Antibody recognition of a pyridoxamine 5'-phosphate oxidase family protein

The target was a pyridoxamine 5'-phosphate oxidase family protein from Actinomycetes, or possibly one domain of it. Its site comprised the N-terminal strand and following helix, a central loop, and a strand and helix nearer the C-terminus.

Target sequence: MSIPVDPADLRQALADFDSGYLLTTSSPQVKVVTVDPVAGDDGTLRIAGPGRGTLRNLAENPTVTVVFPPRERHGYTLLVDGTATTDGEDVLVTATAAVLHRPAAHADGPLPPEGCGHDCAPIGG

Starting antibody Fv: VH: QVQLQQSGPRLVRPSQTLSLTCAISGDSVSSTDLGWSWIRQSPSRGLEWLGRTFYKNEWFNDYAVSVKSRITVNPDTSRNQFTLQLNSVTPEDTALYYCARETTDLSRLYFDYWGQGTLVTVSS VL: QSALTQPASVSGSPGQSITISCTGTSSDVEDLAGVSWYQQHPDKAPKVLLYDVSEIPSGVSSRFSGSKSGNTASLTISGLQAEDQADYHCSSLAGIYETVFGGGTKLTVL

Predicted complex (target, then binder):
């Protein structure tokens, strides 16, 4: 299940999330760092000092993804794709797309227990 | 224990502003897990969600595209209520208006408490 | 026209099971995010029966069940009773911040 998020709405969307993960690449490994981005009203995320390895990756490849895990186990994950520029040791991500994602097994409801129709209660509940 | 009590005029003239109030008891309008919506119902359009207000570190509003240019939903924390203002009404705005509480958790979105309804007629 | 399409009416006899459909017809709603169902008796406010496709709130009979497949959500009422005669409404997110309702379905218990 994916719900598109307009980048201009990221500040409202982020109100439901805590820390995220900034993913950067230069090869062969994806680098992942924990971040606390500050959203603007304009589809931007500002990230304070994500580290020299991240800054080095961005110099070679400005394409990034920021992942915000759900606060609750079966909640939505926010995925933000964009491009990044640097401002000193800080990073400014300009979002190009964002989605809220939840696996279909969580979004479509559970299937009934096998051998029973509707209205069945789980055994051992 | 949660109750939503509506008040406001039942007759509004065309081109004027429709204003309704929903008083909340048993909850706070500023509760961070909850949202506060206006929904209307007419024979021709059925149920029609109009907009909401909710608090998550700051106040946010969402409005239906069909009324976005004319609607305002405002919280009033001192009176523990929220209001609907719908500008420039026409007879097509004649409907039964409800206020409703909802969760703001996307995996649990539903309207669990509703006001009693206010039938508003827009007529000369 | 509503972005969520429901049949205008359905009917059934006591003891039967019936199903009411809710189909997303635009790109905003075709994934049917967070579908909920409401029962409304005459002159009453709607009452939630199901949320998040199939979850049953406290105090709602397990005779009501929900499912989703593709762009269609379904409410099933088993063991139909006279008091089930009412209007039924589905709702879903349209995009991230709008809530939309279907046009409603009148259920007649014969």
């Amino acid at each position: 299940m994916s719900i598109p998020v307009d980048p201009a709405d990221l500040r409202q969307a982020l109100a439901d999330f805590d820390s995220g993960y900034l993913l950067t690449t230069s090869s062969p490994q994806v680098k992942v760092v924990t971040v606390d981005p500050v959203a603007g009203d304009d589809g931007t995320l500002r990230i304070a000092g994500p580290g020299r390895g991240t800054l080095r990756n961005l110099a070679e490849n400005p394409t990034v993804t920021v992942v915000f895990p759900p606060r609750e186990r079966h909640g939505y994950t926010l995925l933000v794709d964009g491009t990044a520029t640097t401002d000193g040791e800080d990073v400014l991500v300009t979002a190009t797309a964002a989605v809220l994602h939840r696996p279909a097994a969580h979004a479509d409801g559970p299937l009934p227990p096998e051998g029973c129709g509707h209205d069945c209660a789980p055994i051992g509940g | 224990q949660v109750q939503l009590q509506q008040s406001g005029p039942r007759l509004v003239r065309p081109s004027q502003t429709l204003s309704l109030t929903c008083a909340i008891s048993g909850d706070s309008v500023s509760s961070t897990d909850l949202g506060w919506s206006w929904i209307r119902q007419s024979p021709s359009r059925g149920l029609e969600w109009l907009g909401r207000t909710f608090y998550k570190n700051e106040w946010f509003n969402d409005y239906a595209v069909s009324v976005k240019s004319r609607i305002t939903v405002n919280p009033d924390t001192s009176r523990n209520q929220f209001t609907l203002q719908l500008n420039s009404v026409t007879p097509e705005d004649t409907a039964l208006y409800y206020c409703a509480r909802e969760t703001t958790d996307l995996s649990r979105l539903y309207f669990d408490y509703w006001g009693q309804g206010t039938l508003v007629t827009v007529s000369s | 026209q509503s972005a969520l399409t429901q049949p205008a009416s359905v009917s059934g006899s006591p003891g039967q099971s019936i199903t009411i459909s809710c189909t997303g017809t635009s790109s905003d709603v075709e994934d049917l995010a967070g579908v909920s169902w409401y029962q409304q008796h005459p002159d009453k406010a709607p009452k939630v029966l199901l949320y998040d496709v199939s979850e049953i709130p406290s105090g709602v009979s397990s005779r009501f069940s929900g499912s989703k497949s593709g762009n269609t959500a379904s409410l099933t009422i088993s063991g139909l009773q006279a008091e089930d005669q009412a209007d039924y409404h589905c709702s879903s997110l349209a995009g991230i911040y709008e809530t939309v309702f279907g046009g409603g379905t009148k259920l007649t218990v014969l």

All structures and effects on binding described here came from a predictive model, and none was measured in a laboratory. Residues are numbered sequentially along each chain.

In the starting design, heavy CDR-H2 faced the target's N-terminal helix, with Phe54 and Phe60 against target Gln12, and Lys56 and Glu58 paired with target Asp16 and Arg11. Heavy Leu106 and light Ile96 both touched target Leu100, while light Asp52 and Lys68 formed salt bridges with target Arg102 and Asp108. Each candidate was made from the best design so far and compared with it, and its swaps were kept only if the prediction improved.

The first candidate, heavy p.Glu58Val/light p.Ser54Lys, was far less likely to bind, by the model. Valine could not keep the salt bridge to target Arg11, and light Ser54 in CDR-L2 had only grazed target Gly109 and Pro110. The lost charge pair was a plausible cause, but no reliable complex emerged to show it.

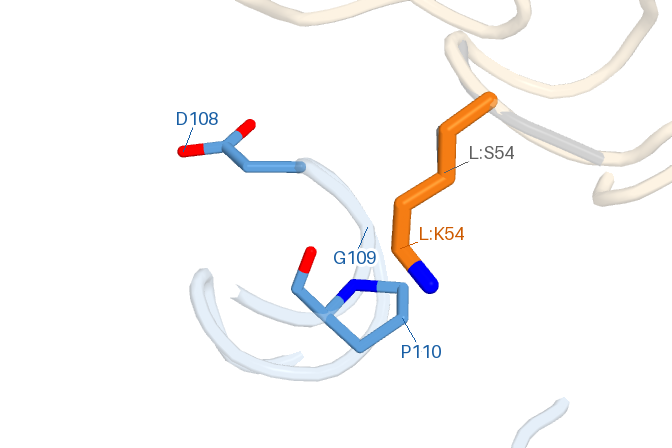
Light p.Ser54Lys is laid onto the earlier pose, with the old side chain gray, the new one orange, and target Asp108, Gly109 and Pro110 blue. Dashes in these pictures mark polar contacts in a single prediction; the discussion ignores those that don't recur across predictions.

With heavy p.Leu106Trp/light p.Val53Ala/light p.Ile96Leu, predicted binding was far weaker. The original side chains had rested, respectively, on target Tyr76 and Leu100, on Asp108, and on Val5 and Leu100. The replacements stayed hydrophobic, suggesting a problem of shape, although the model could not place the antibody with confidence.

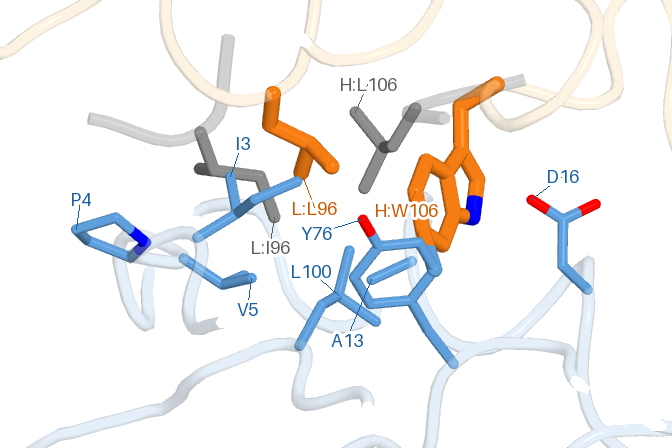
Light p.Ile96Leu/heavy p.Leu106Trp is shown with target Val5, Tyr76 and Leu100.

Light p.Leu32Phe/p.Gly95Phe/p.Tyr97Gln was expected to be a much weaker binder. It put rings where light Leu32 and Gly95 had brushed target Met1 and Ile3. It also removed a CDR-L3 tyrosine that lay against target Asp9 and Gln12 and hydrogen-bonded to the Asp9 backbone. Without a dependable pose, crowding could not be distinguished from lost contact.

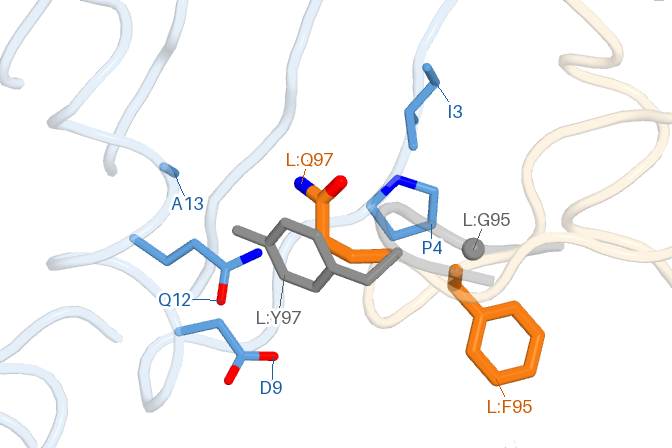
Light p.Gly95Phe/p.Tyr97Gln appears beside target Ile3, Asp9 and Gln12.

Heavy p.Leu106Gly/light p.Val53Asn/light p.Ser54Trp made predicted binding much weaker and left the pose unresolved. Glycine offered no side chain to cover target Tyr76 and Leu100, while CDR-L2 became more polar beside target Asp108 and bulkier beside Gly109 and Pro110. Any of these changes could have contributed.

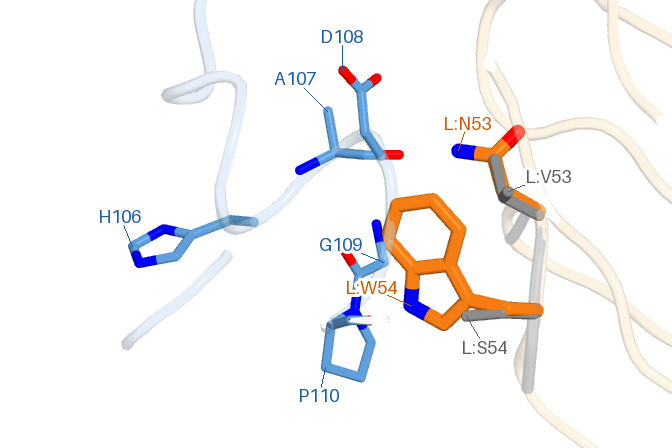
Light p.Val53Asn/p.Ser54Trp is overlaid on the earlier pose near target Asp108, Gly109 and Pro110.

By the model, heavy p.Glu58Tyr/heavy p.Leu106Lys/light p.Tyr97Arg was far less likely to bind. It removed the acidic partner of target Arg11, put a charge where leucine had met target Tyr76 and Leu100, and replaced the ring against target Asp9 and Gln12. Arginine might have paired with that aspartate, but no trustworthy structure supported this.

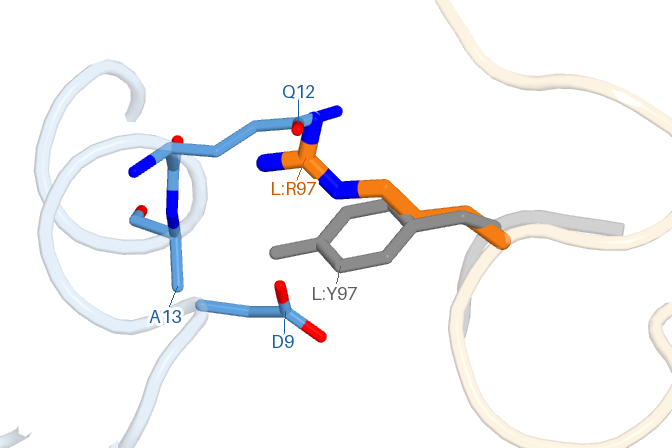
Light p.Tyr97Arg is set on the earlier pose beside target Asp9, Gln12 and Ala13.

For heavy p.Phe54Glu/heavy p.Ser107Gly/light p.Ile96Thr, predicted binding was far weaker. Polar groups replaced nonpolar ones against target Gln12, Val5 and Leu100, and CDR-H3 lost a serine that had skimmed target Tyr76 and Arg102. Poorer packing was a reasonable inference, though the new arrangement was uncertain.

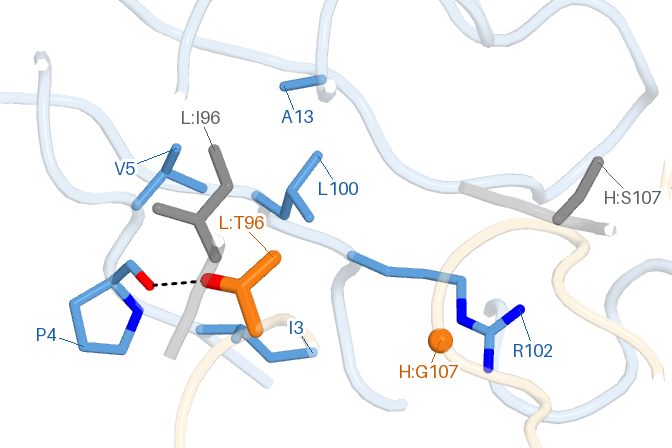
Light p.Ile96Thr/heavy p.Ser107Gly is drawn with target Val5, Leu100 and Arg102.

The single swap heavy p.Leu34Ile left predicted binding about the same and was not kept. Neither side chain at this CDR-H1 position held a steady contact with the target. Neighboring heavy Asp33 came near the like-charged target Asp16 without evident cost.

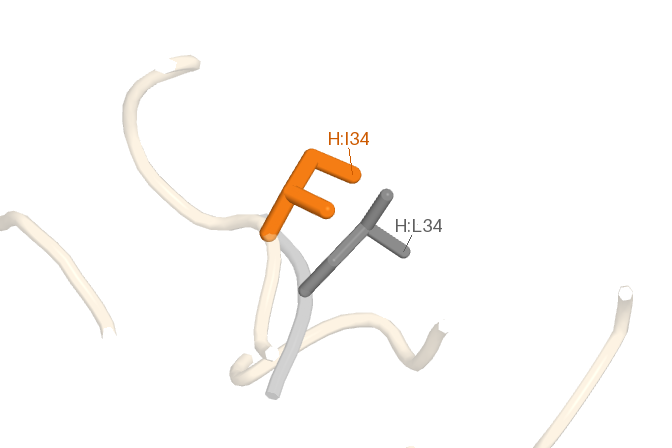
Heavy p.Leu34Ile is shown with no target residue close enough to draw.

The candidate carrying heavy p.Lys56Asn/p.Ser107Val was expected to be a far weaker binder. Short, neutral asparagine replaced a lysine that had lain against target Ala15 and paired with Asp16, while valine replaced the lightly engaged CDR-H3 serine. The missing salt bridge seemed the likelier cause, but the model settled on no pose.

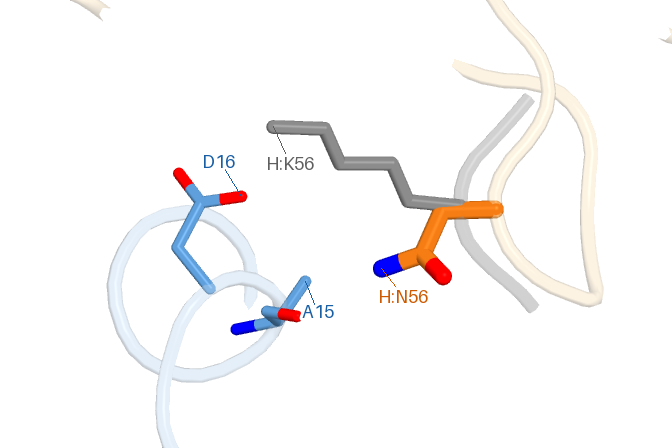
Heavy p.Lys56Asn is superimposed on the earlier pose with target Ala15 and Asp16.

Heavy p.Glu58Trp alone made the antibody much less likely to bind, by the model, and gave no credible complex. This swap isolated the position opposite target Arg11. It suggested that a large ring could not stand in for the negative charge, consistent with the candidates bearing valine or tyrosine there.

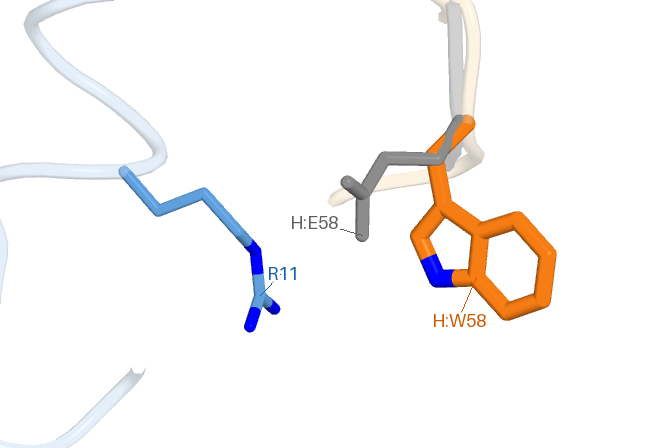
Heavy p.Glu58Trp is laid onto the earlier pose beside target Arg11.

With light p.Ile96Ala, predicted binding was stronger, and this became the best design so far. Isoleucine had pressed on target Val5 and Leu100, whereas alanine only brushed them, along with Ile3 and Pro4. Heavy Phe60 gained contact with target Arg11. Removing a branched side chain may have let the interface settle, since the local contacts alone did not explain the gain.

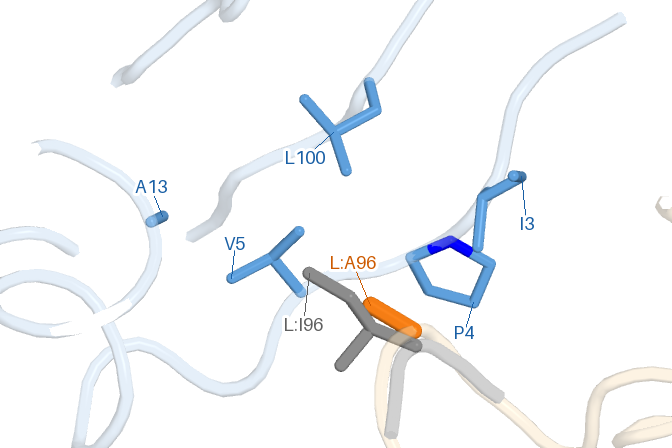
Light p.Ile96Ala appears among target Ile3, Pro4, Val5 and Leu100.

Light p.Asp52Tyr was expected to be a weaker binder. The CDR-L2 aspartate had paired with target Arg102, but tyrosine found no lasting partner. The antibody shifted, parting light Ala33 from target Ile3 and breaking the bridge between light Lys68 and target Asp108. The acid had perhaps helped position this side of the interface.

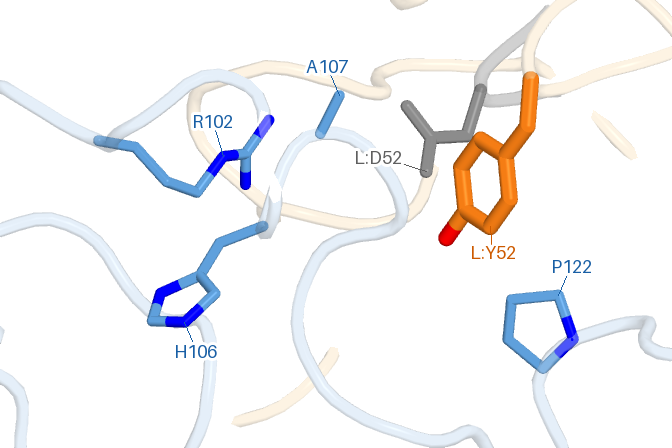
Light p.Asp52Tyr is shown near target Arg102, His106 and Ala107.

Heavy p.Ser107Asp gave far weaker predicted binding. The new acid formed a salt bridge with target Arg102, but the pose moved and light Asp52 lost its own bridge to that arginine. The pairing of light Lys68 with target Asp108 and the packing of heavy Lys56 on target Ala15 also disappeared. The added acid apparently competed for a partner already engaged.

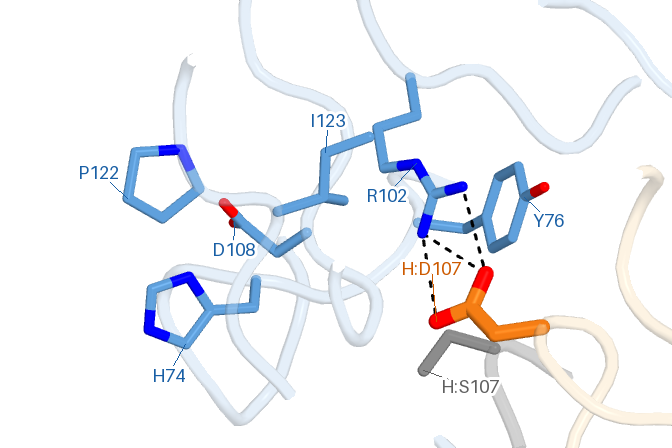
Heavy p.Ser107Asp is drawn with target Tyr76, Arg102 and Asp108.

Heavy p.Ser107Val/light p.Glu98Arg was more likely to bind, by the model, and both swaps were carried forward. Valine rested on the ring of target Tyr76, and arginine paired with target Asp9 where glutamate had made no steady contact. In the shifted pose, light Ala96 and Tyr97 packed against target Val5 and Ala13, respectively.

There were apparent costs. Heavy Leu106 left target Tyr76, light Asp52 lost target Arg102, light Tyr97 lost a hydrogen bond to the target Ala13 backbone, and heavy Asp62 approached the like-charged target Asp9. Both swaps made chemical sense, and neither could be credited alone.

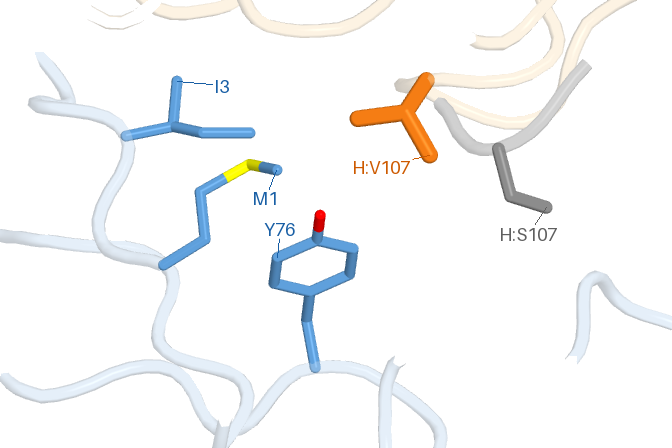
Heavy p.Ser107Val is shown with target Met1, Ile3 and Tyr76, with the old binder laid onto the new pose.

Predicted binding after heavy p.Asn57Thr was essentially unchanged, and the swap was dropped. Asparagine had made no stable contact from this CDR-H2 position, and threonine merely grazed target Ala15, probably too lightly to matter.

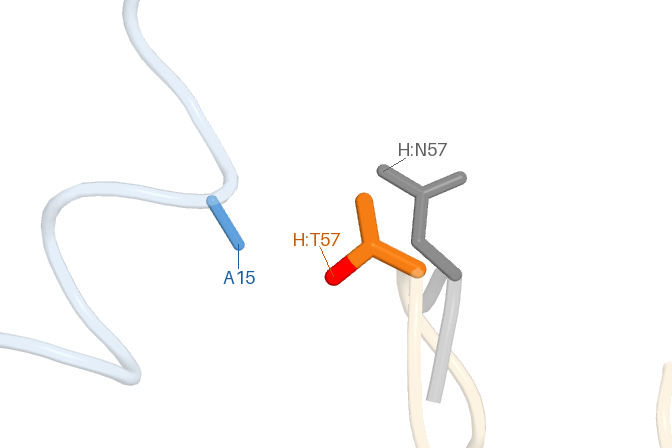
Heavy p.Asn57Thr appears beside target Ala15, with the old binder overlaid on the new pose.

Heavy p.Leu34Ser/light p.Ala96Trp/light p.Tyr97Asn was expected to be a stronger binder and became the best design so far. Light Ala96 had touched target Val5 and shared a backbone hydrogen bond with Pro4. Tryptophan spread across target Val5, Asp9, Gln12, Ala13 and Leu100 and hydrogen-bonded to Asp9. It thus took over surface from light Tyr97, whose replacement only skimmed target Asp9 and Gln12. As the pose shifted, light Asp52 regained target Arg102 and heavy Asp62 drew away from target Asp9. Heavy Ser34 made no steady contact.

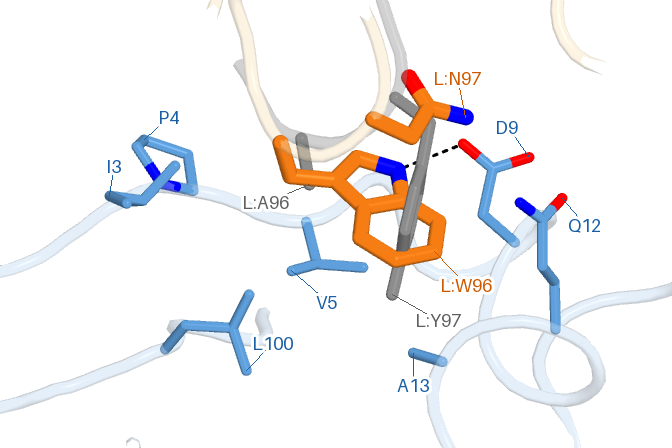
Light p.Ala96Trp/p.Tyr97Asn is shown with target Val5, Asp9, Gln12, Ala13 and Leu100.

The reverse swap, light p.Trp96Ala, weakened predicted binding. Broad packing gave way to glancing contact with target Ile3, Pro4, Val5 and Leu100. Light Asn97 gained hydrogen bonds to target Asp9 and Gln12, and light Ser67 met target Pro112, but these evidently did not compensate. The comparison isolated a contribution from the tryptophan, which stayed.

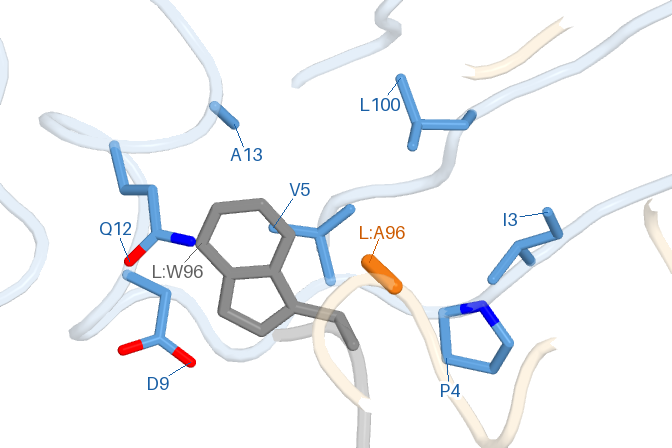
Light p.Trp96Ala is drawn among target Ile3, Pro4, Val5, Asp9 and Leu100.

By the model, heavy p.Phe54Gln/heavy p.Lys56Gln/light p.Trp96His was far less likely to bind. It removed a ring from target Gln12 and the charge opposite target Asp16, and shrank the ring spanning target Val5, Asp9 and Leu100. No reliable pose remained, and the three effects could not be separated.

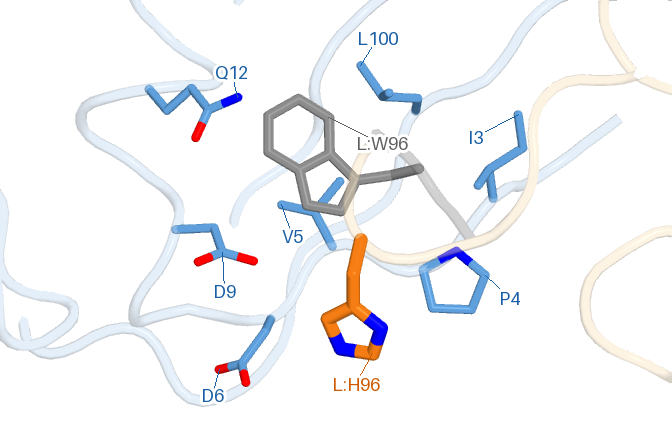
Light p.Trp96His is set on the earlier pose near target Val5, Asp9, Gln12 and Leu100.

The best design overall differed from the start by heavy p.Leu34Ser/p.Ser107Val and light p.Ile96Trp/p.Tyr97Asn/p.Glu98Arg. Its predicted binding was far stronger than that of the starting design, and its interface was modelled with confidence.

Final sequence: VH: QVQLQQSGPRLVRPSQTLSLTCAISGDSVSSTDSGWSWIRQSPSRGLEWLGRTFYKNEWFNDYAVSVKSRITVNPDTSRNQFTLQLNSVTPEDTALYYCARETTDLVRLYFDYWGQGTLVTVSS VL: QSALTQPASVSGSPGQSITISCTGTSSDVEDLAGVSWYQQHPDKAPKVLLYDVSEIPSGVSSRFSGSKSGNTASLTISGLQAEDQADYHCSSLAGWNRTVFGGGTKLTVL

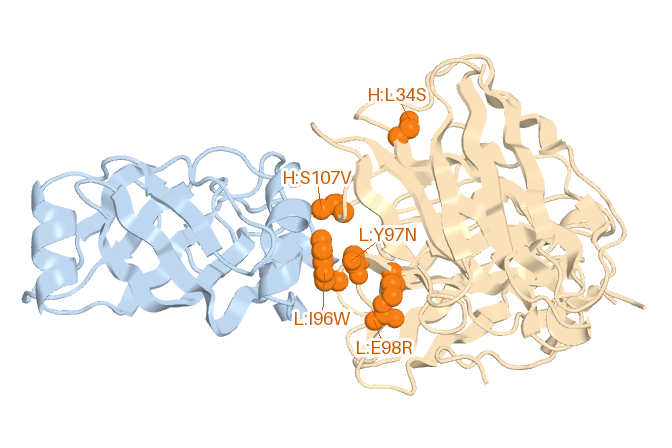
The whole final complex is shown with the target pale blue, the binder pale orange, and side chains that differ from the start as orange spheres.

The predictions favored nonpolar packing supported by matched charges. Light position 96 did best with tryptophan, which reached from target Val5 and Leu100 to the helix and hydrogen-bonded to Asp9. Size alone seemed insufficient, since alanine had outperformed isoleucine. Heavy Phe54 and Phe60 supplied rings against target Gln12, heavy Leu106 and Val107 together covered target Gly75, Tyr76 and Leu100, and light Asp31 and Ala33 met the target's N-terminal strand.

The favored charges were heavy Lys56, Glu58 and Arg108 opposite target Asp16, Arg11 and Glu72, and light Asp52 and Lys68 opposite target Arg102 and Asp108. Light Arg98 was retained, although its bridge to target Asp9 was not among the final contacts. The predictions argued against trading the acids at heavy 58 or light 52 for rings, adding a rival acid at heavy 107, or shrinking light Trp96.